Mutating a nanobody against a Bacteroidota DUF4174 protein

The target, a DUF4174 domain-containing protein (possibly a single domain of it): MTFHNGLGQNLQSHKWNSRVILLFSDEFDSEKLQLQRTEIFSDPDGLKDRKLIVYTVLRSGYSKEPFKGEWIKSNQFASLKKSKEDFEVVLIGLDGMVKFRNDSLVPIQRIFDIIDGMPMRRLELKQKN

The starting nanobody, a VHH of 122 residues: QVQLVESGGGLVQAGGSLRLSCAASGSTSSLRVEGWYRQAPGKQRELVAVILNGEIAGYADSVEGRSTISSDNAKNTVYLQLSSLKPEDTAVYYCNAIEIINRENLEYDSYWGQGTQVTVSS

Here is the predicted structure of the unmutated complex.
Amino acid sequence: MTFHNGLGQNLQSHKWNSRVILLFSDEFDSEKLQLQRTEIFSDPDGLKDRKLIVYTVLRSGYSKEPFKGEWIKSNQFASLKKSKEDFEVVLIGLDGMVKFRNDSLVPIQRIFDIIDGMPMRRLELKQKN
Amino acid sequence: QVQLVESGGGLVQAGGSLRLSCAASGSTSSLRVEGWYRQAPGKQRELVAVILNGEIAGYADSVEGRSTISSDNAKNTVYLQLSSLKPEDTAVYYCNAIEIINRENLEYDSYWGQGTQVTVSS
């Protein structure tokens, strides 16, 4: 199996444009995955304001959220999962680097707090004022 | 006591339409019906449609263009309109809801309805 780059093509397109949340799960109907999806989308304005793009990544492929039905059969994100558990949340910053990971449920406010402490986020907030 | 009741299933000819309903009752201030799944005999349960926060709809590829998910907050009900039905759509359809018990800890309960049978004949 051969990969063309370490971050994958889709992550490189997000660098300096978007922050990325990856939701890793073995199965789409996993209770943890569905609760985590619900939690993340409980504040869609907060996601937009922080330039967050969300992907759900299964063993069989991935899809951009909100889920539109088509899975991209690719292991592009597979190397970014490090937990042996069936579930993992990964946050990738604007610079393309992993900023946070957890293999249990994560309140969206915790992710927002991490982002809001970053230098690029503080600059974004100054520009809005 | 949270209960989810699916309705609207039945026998329909190929090319026909059905409107499924999922009504939630019980403790409901933090309860959200999130979507519809289906399970055909001998197969794993699969997603059909989701409606995140009552606003953001998404559809499985197999029903894209042939389905509409919507919510009616006043009735605490989520609907799935299926059209252009095919024999492959034959399954028990389930709705799913999440109730957040404690948001600070993400403590929650998950609920599934009993299911409503959809049978599509040729």
């Amino acid at each position: 199996m051969t990969f063309h780059n370490g971050l994958g093509q889709n992550l490189q397109s997000h660098k300096w444009n978007s922050r990325v949340i990856l939701l890793f799960s073995d199965e789409f109907d996993s209770e943890k995955l569905q609760l985590q999806r619900t939690e993340i989308f409980s504040d869609p304005d907060g996601l937009k304001d922080r330039k967050l793009i969300v992907y759900t990544v299964l063993r069989s492929g991935y899809s951009k959220e909100p889920f539109k039905g088509e899975w991209i059969k690719s292991n592009q994100f597979a190397s970014l999962k490090k937990s042996k558990e069936d579930f993992e949340v990964v946050l990738i910053g604007l610079d393309g680097m992993v900023k946070f990971r957890n293999d249990s449920l994560v309140p969206i406010q915790r992710i927002f707090d991490i982002i809001d402490g970053m230098p690029m986020r503080r600059l974004e907030l100054k520009q809005k004022n | 006591q949270v209960q989810l009741v699916e309705s609207g299933g039945g026998l329909v000819q190929a090319g026909g339409s059905l409107r499924l309903s999922c009504a939630a009752s019980g403790s409901t201030s933090s309860l959200r019906v999130e979507g519809w799944y289906r399970q055909a005999p001998g197969k794993q349960r699969e997603l059909v449609a989701v409606i995140l926060n009552g606003e953001i709809a998404g559809y499985a590829d197999s029903v894209e263009g042939r389905s509409t998910i919507s919510s009616d907050n006043a009735k605490n009900t989520v609907y799935l309109q299926l059209s252009s039905l095919k024999p492959e759509d034959t399954a028990v359809y389930y709705c799913n809801a999440i109730e957040i018990i404690n948001r600070e800890n993400l403590e929650y309960d998950s609920y599934w309805g009993q299911g409503t049978q959809v049978t599509v004949s040729s």

The site centres on a helical stretch of the target that includes Glu31, Gln34, Leu35, Arg37, Thr38, Glu39, Phe41 and Ser42. Around it lie the loop residues Phe28, Asp29, Phe67, Leu105, Val106 and Pro107, along with Ile108 from another helix. Residues are numbered straight along each chain, so the nanobody's positions do not follow an antibody numbering scheme.

Every structure and binding outcome here is computed, and none is measured. Each round makes one mutation in the running best and compares the variant with it. We begin with the starting nanobody, which the prediction cannot place on the target with confidence.

1. Mutating leucine 106 to valine in the binder's CDR3 gives a predicted loss. Neither version has a reliable position on the target, so there are no contacts to compare. Valine is shorter than leucine and branches right next to the backbone, which changes both its reach and the loop shapes it prefers, but either explanation would be a guess. Leu106 stays.

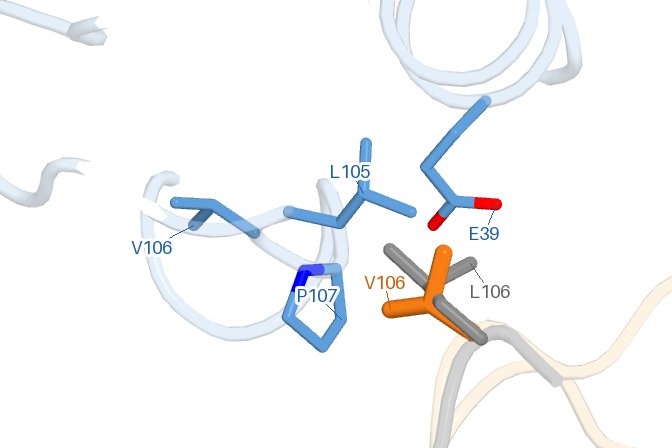
Leucine 106 to valine beside target Glu39, Leu105, Val106 and Pro107, with the old side chain in gray, the new one in orange and the target's residues in blue. Here and below, any dashes link polar atoms that lie close in one sampled model; the discussion ignores those that don't recur across predictions.

2. With tyrosine 108 to isoleucine, also in CDR3, the variant comes out behind in the prediction. The binding mode is again uncertain before and after. The mutation gives up an aromatic ring and a hydroxyl for a smaller, purely hydrocarbon side chain, and without a dependable model we cannot say which of them is missed. The starting design remains the running best.

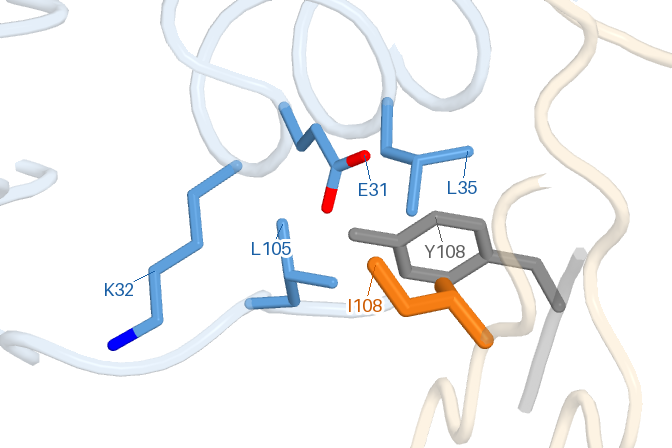
Tyrosine 108 to isoleucine, with target Glu31, Lys32, Leu35 and Leu105.

3. Changing serine 30 to glycine in CDR1 improves predicted binding. The nanobody now settles into a definite position, although Gly30 itself makes no consistent contact with the target. The benefit is therefore probably indirect. Glycine allows backbone angles that other residues disfavor, and that may help the rest of CDR1 lie against the target helix. This variant becomes the running best.

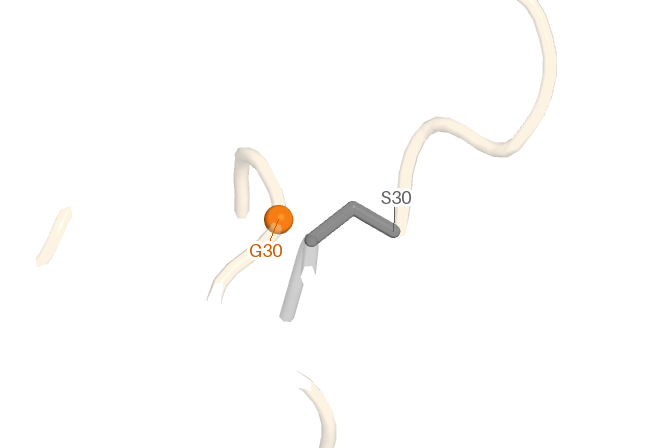
Serine 30 to glycine, with no target residue near enough to be drawn.

4. Leucine 52 to arginine, in CDR2, brings a large predicted loss. Leu52 rests against target Arg37 and Thr38, whereas the arginine variant has no dependable docked position. A leucine can sit comfortably along the hydrocarbon part of an arginine and the methyl group of a threonine. The replacement is longer and would bring a positive charge close to that of Arg37, so crowding and repulsion are both plausible causes. Leu52 is kept.

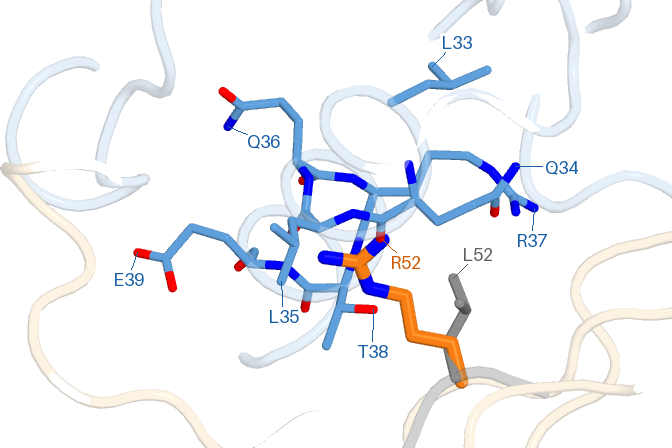
Leucine 52 to arginine, overlaid on the earlier design's pose, with target residues Leu33 through Glu39, including Arg37 and Thr38.

5. When CDR2 has tyrosine 59 changed to histidine, predicted affinity decreases. The tyrosine only grazes target Phe28 and Trp71, yet the histidine variant can no longer be placed confidently. Such light contact does not explain the result well. The larger, less polar ring may help to support the binder's own structure here. The mutation is dropped.

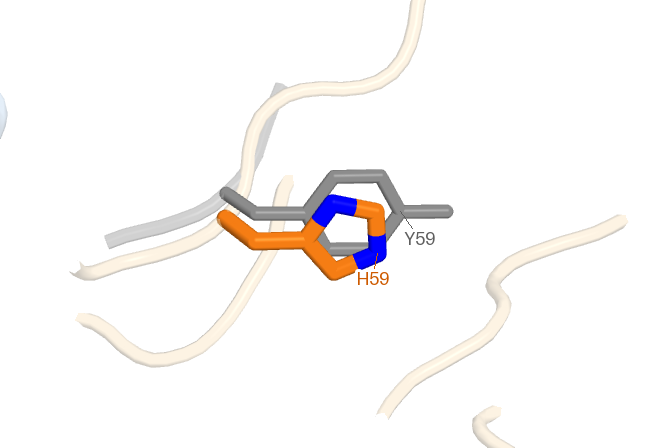
Tyrosine 59 to histidine, overlaid on the earlier design's pose, with no target residue close enough to show.

6. The variant with valine 33 to leucine in CDR1 is predicted to bind more weakly. Val33 sits against Gln34 and Thr38, which are one turn apart on the target helix, and with leucine the binding mode becomes uncertain. Both side chains are hydrophobic, so shape is the likely issue: a space that suits a compact valine may have no room for an extra carbon. Val33 stays.

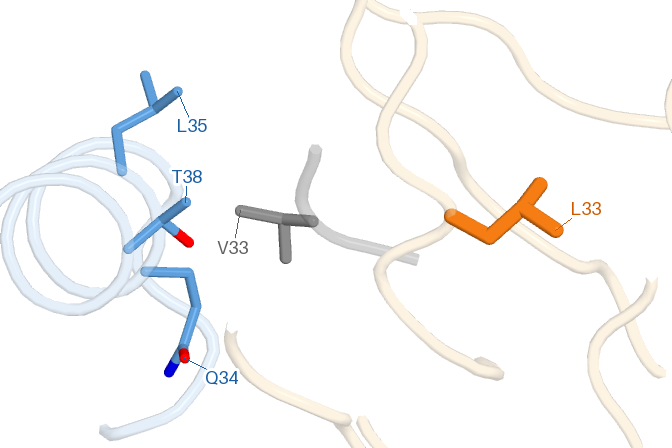
Valine 33 to leucine, overlaid on the earlier design's pose, with target Gln34, Leu35 and Thr38.

7. For isoleucine 56 to leucine in CDR2, predicted binding is reduced. Ile56 lies against target Phe41 and Pro66, a natural pairing of nonpolar surfaces, while the leucine variant finds no trustworthy position. The two residues are isomers that differ in where they branch. That suggests that either this patch or the CDR2 backbone prefers the branch close to the main chain. The running best keeps Ile56.

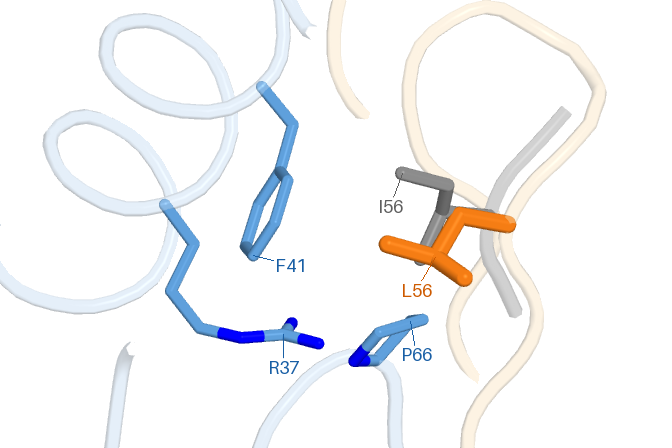
Isoleucine 56 to leucine, with target Arg37, Phe41 and Pro66.

8. Mutating tyrosine 108 to leucine in CDR3 puts the variant far behind in the prediction. In the running best, Tyr108 hydrogen bonds to target Glu31 and leans against both Glu31 and Leu35. With leucine, the complex is no longer well defined. Leucine offers neither a hydrogen-bonding side chain nor a broad flat ring, and the same is true of the isoleucine in round 2. Both results fit a need for tyrosine's combination of the two, though they do not tell us which matters more. Tyr108 is retained.

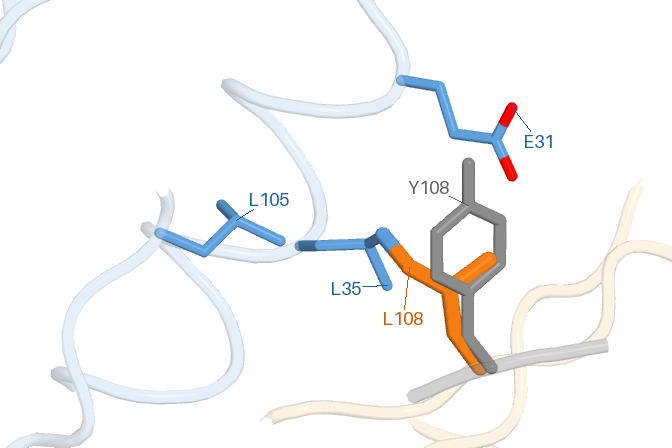
Tyrosine 108 to leucine, with target Glu31, Leu35 and Leu105.

9. With arginine 103 to isoleucine in CDR3, predicted affinity decreases sharply. Arg103 forms a salt bridge with target Glu39 and a hydrogen bond with Ser42, neighbors on the same face of the helix. Isoleucine's side chain can do neither, and the prediction loses its confident placement. The long, charged arginine probably anchors CDR3 at this end of the helix, and it stays.

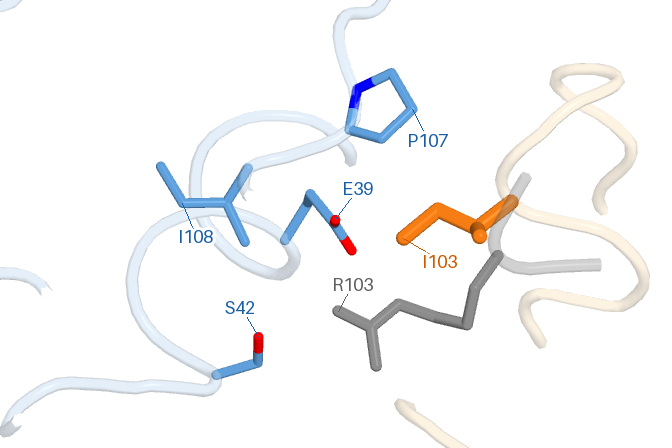
Arginine 103 to isoleucine, overlaid on the earlier design's pose, with target Glu39, Ser42, Pro107 and Ile108.

10. Changing isoleucine 98 to leucine at the base of CDR3 gives a large predicted gain. The old and new side chains both press against target Glu31 and Leu35. Elsewhere, binder Tyr108 stops packing against Glu31, so new contacts do not account for the gain. Moving the branch farther from the backbone may give a closer fit to the same surface, or let CDR3 sit with less strain. The same swap is a predicted loss at position 56, which shows how much it depends on the surroundings. Leu98 joins Gly30 in the running best.

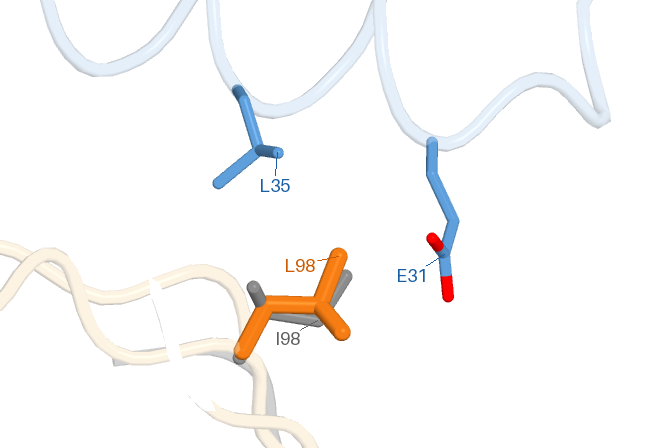
Isoleucine 98 to leucine, with target Glu31 and Leu35.

11. The variant with arginine 103 to methionine is predicted to bind much more weakly. Arginine's salt bridge to target Glu39 and hydrogen bond to Ser42 give way to an uncertain binding mode. Methionine keeps much of arginine's length and flexibility but lacks its charge and hydrogen-bond donors. Taken with round 9, this points to the charged tip as the part that matters. Arg103 is kept.

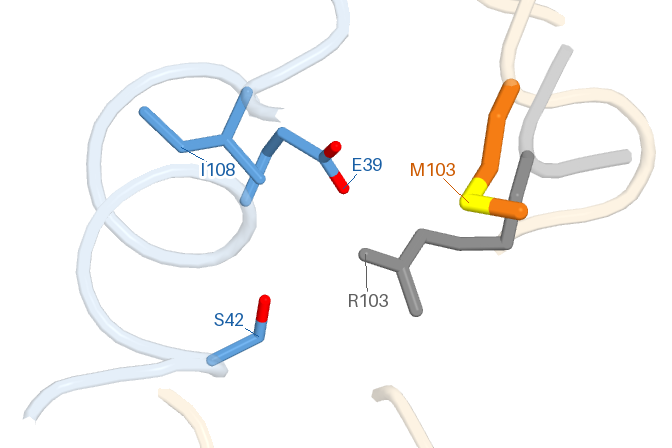
Arginine 103 to methionine, overlaid on the earlier design's pose, with target Glu39, Ser42 and Ile108.

12. For serine 110 to glycine in CDR3, predicted binding is greatly reduced. Ser110 only brushes target Glu31, but the glycine variant has no reliable position at all. That is more than so faint a contact would suggest. The hydroxyl may be useful near the carboxylate, or glycine may loosen the base of the loop. Ser110 stays.

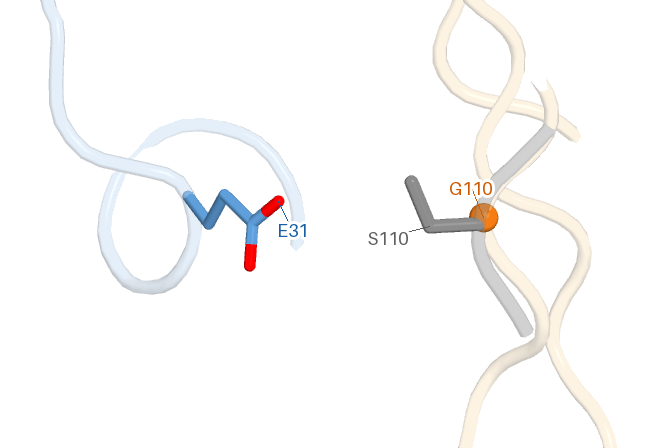
Serine 110 to glycine, overlaid on the earlier design's pose, with target Glu31.

13. Arginine 32 to lysine, in CDR1, comes out well behind in the prediction. Both residues make the same backbone hydrogen bond to target Thr38, and both are positively charged, so the contacts leave this one unexplained. Arginine's broader head group may help hold the binder's own loops in shape, but that is speculation. The running best keeps Arg32.

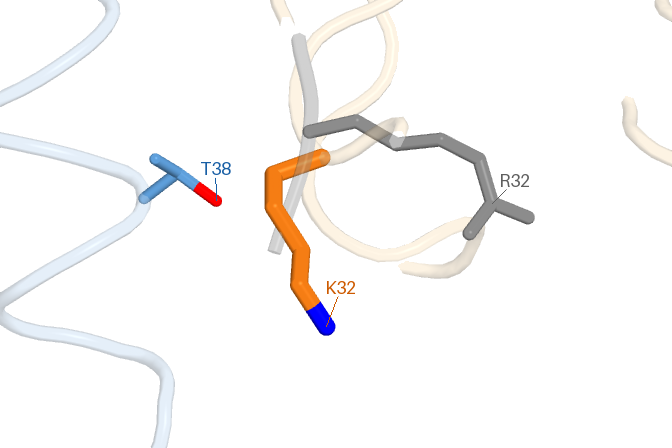
Arginine 32 to lysine, with target Thr38.

14. Mutating leucine 31 to alanine in CDR1 causes a large drop in predicted affinity. Leu31 lies against target Ser42, while alanine no longer reaches it and makes only glancing contact with Thr38. The likely cost is lost surface coverage. Even beside a small polar residue such as serine, a leucine can be useful for filling the gap between the two proteins. Leu31 stays.

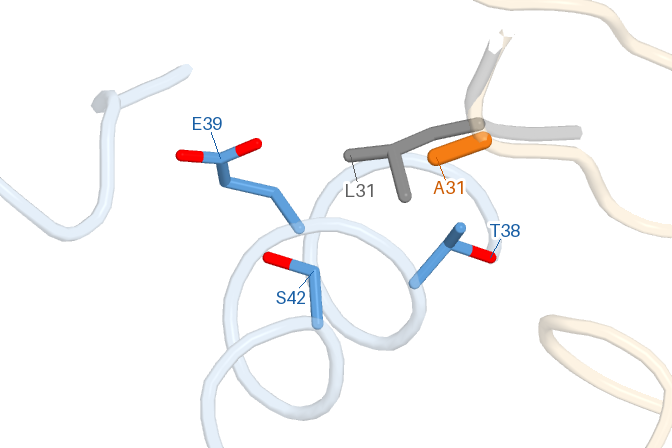
Leucine 31 to alanine, with target Thr38, Glu39 and Ser42.

15. Changing glutamate 104 to methionine in CDR3 results in a large predicted loss. Glu104 has only a marginal contact with target Pro107, and methionine has no lasting contact with the target. Over in another part of the binder, Val50 also loses its packing against target Gln34, which hints that the nanobody shifts as a whole. A largely exposed position may simply suit a charged residue better than a hydrophobic one. The mutation is discarded.

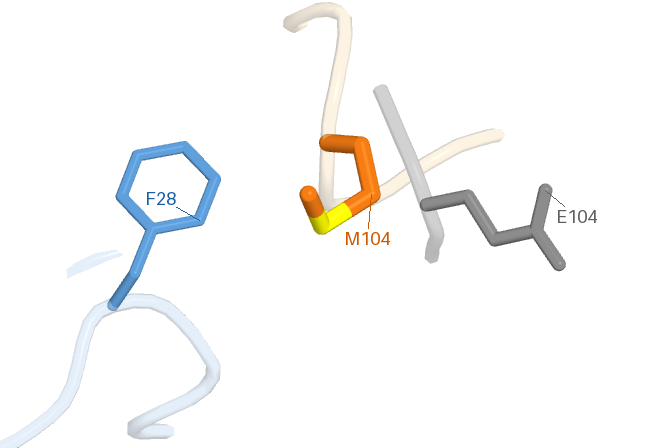
Glutamate 104 to methionine, with the old binder overlaid on the new pose and target Phe28 drawn.

16. With glycine 58 to asparagine in CDR2, predicted affinity increases. Glycine, having no side chain, merely skims target Phe28. Asparagine packs against Phe28 and Phe67 and hydrogen bonds to Arg37. Its small, flat amide seems well suited to this corner, since it can lie against aromatic rings while offering an oxygen to an arginine. Elsewhere, binder Tyr108 gains contact with target Leu105, and binder Val50 loses contact with Phe28. Asn58 is carried into the running best.

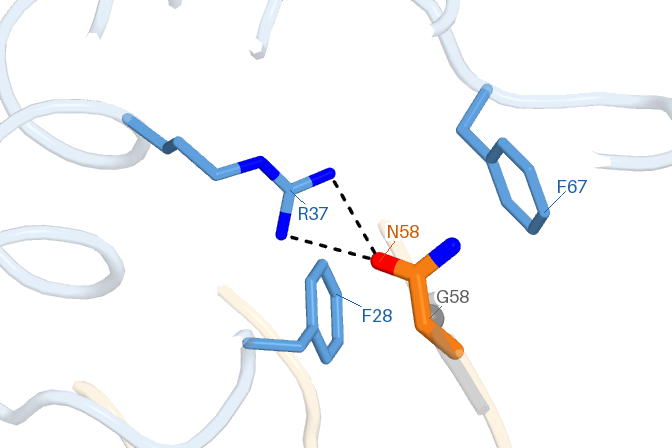
Glycine 58 to asparagine, with target Phe28, Arg37 and Phe67.

17. The variant with leucine 106 to phenylalanine in CDR3 is predicted to bind more weakly. Phenylalanine touches the same target residues as leucine: Glu39, Leu105, Val106 and Pro107. Binder Leu31 picks up contact with Thr38, but Tyr108 loses its contact with target Leu105, so the larger ring may be nudging its neighbor aside. Since the smaller valine is also a predicted loss in round 1, leucine looks like the best size and shape of those tried. Leu106 stays.

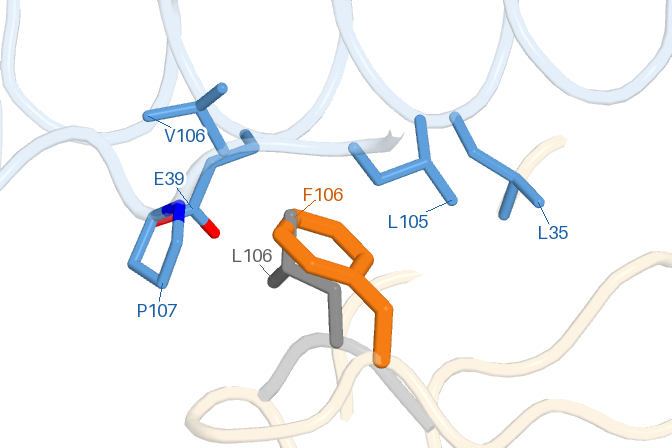
Leucine 106 to phenylalanine, with target Leu35, Glu39, Leu105, Val106 and Pro107.

The best design overall is the one from round 16, carrying serine 30 to glycine, glycine 58 to asparagine and isoleucine 98 to leucine. It comes out far ahead of the starting nanobody in the prediction, and its interface is modelled with confidence.

Its sequence: QVQLVESGGGLVQAGGSLRLSCAASGSTSGLRVEGWYRQAPGKQRELVAVILNGEIANYADSVEGRSTISSDNAKNTVYLQLSSLKPEDTAVYYCNALEIINRENLEYDSYWGQGTQVTVSS

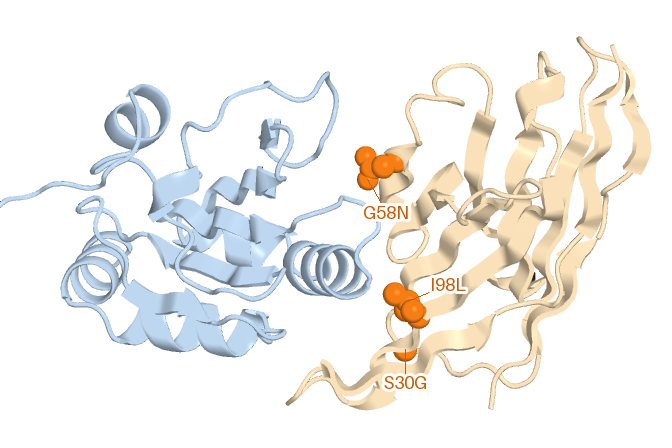
The whole final complex, with the target in pale blue, the binder in pale orange and the side chains that differ from the start as orange spheres.

So what does this target want? The predictions favor closely fitted hydrophobic side chains along its helix. On the binder, that means Leu98 against Glu31 and Leu35, Val33 against Gln34, Leu35 and Thr38, Leu52 against Arg37 and Thr38, Ile56 against Phe41, and Leu31 against Ser42. Binder Leu106 covers Glu39 and the target loop from Leu105 to Pro107. Binder Ile100 on Leu35 and framework Leu47 on Phe28 and Asp29 also form part of the modelled interface, though neither is tested by mutation.

The predictions also favor a polar partner for the helix's charged residues. Binder Arg103 pairs with Glu39 and reaches Ser42, Tyr108 and Ser110 hydrogen bond to Glu31, and Asn58 hydrogen bonds to Arg37 while filling the space by Phe28 and Phe67. Binder Gly30, Arg32, Tyr59 and Glu104 are preferred over the alternatives tried, for reasons their contacts do not make clear.

The changes to avoid, going by these predictions, are aliphatic replacements for binder Arg103 or Tyr108, an arginine at 52 beside target Arg37, trimming the side chains at 31, 106 or 110, and adding bulk at 33 or 106. Even leucine and isoleucine are not interchangeable here, with leucine favored at position 98 and isoleucine at position 56.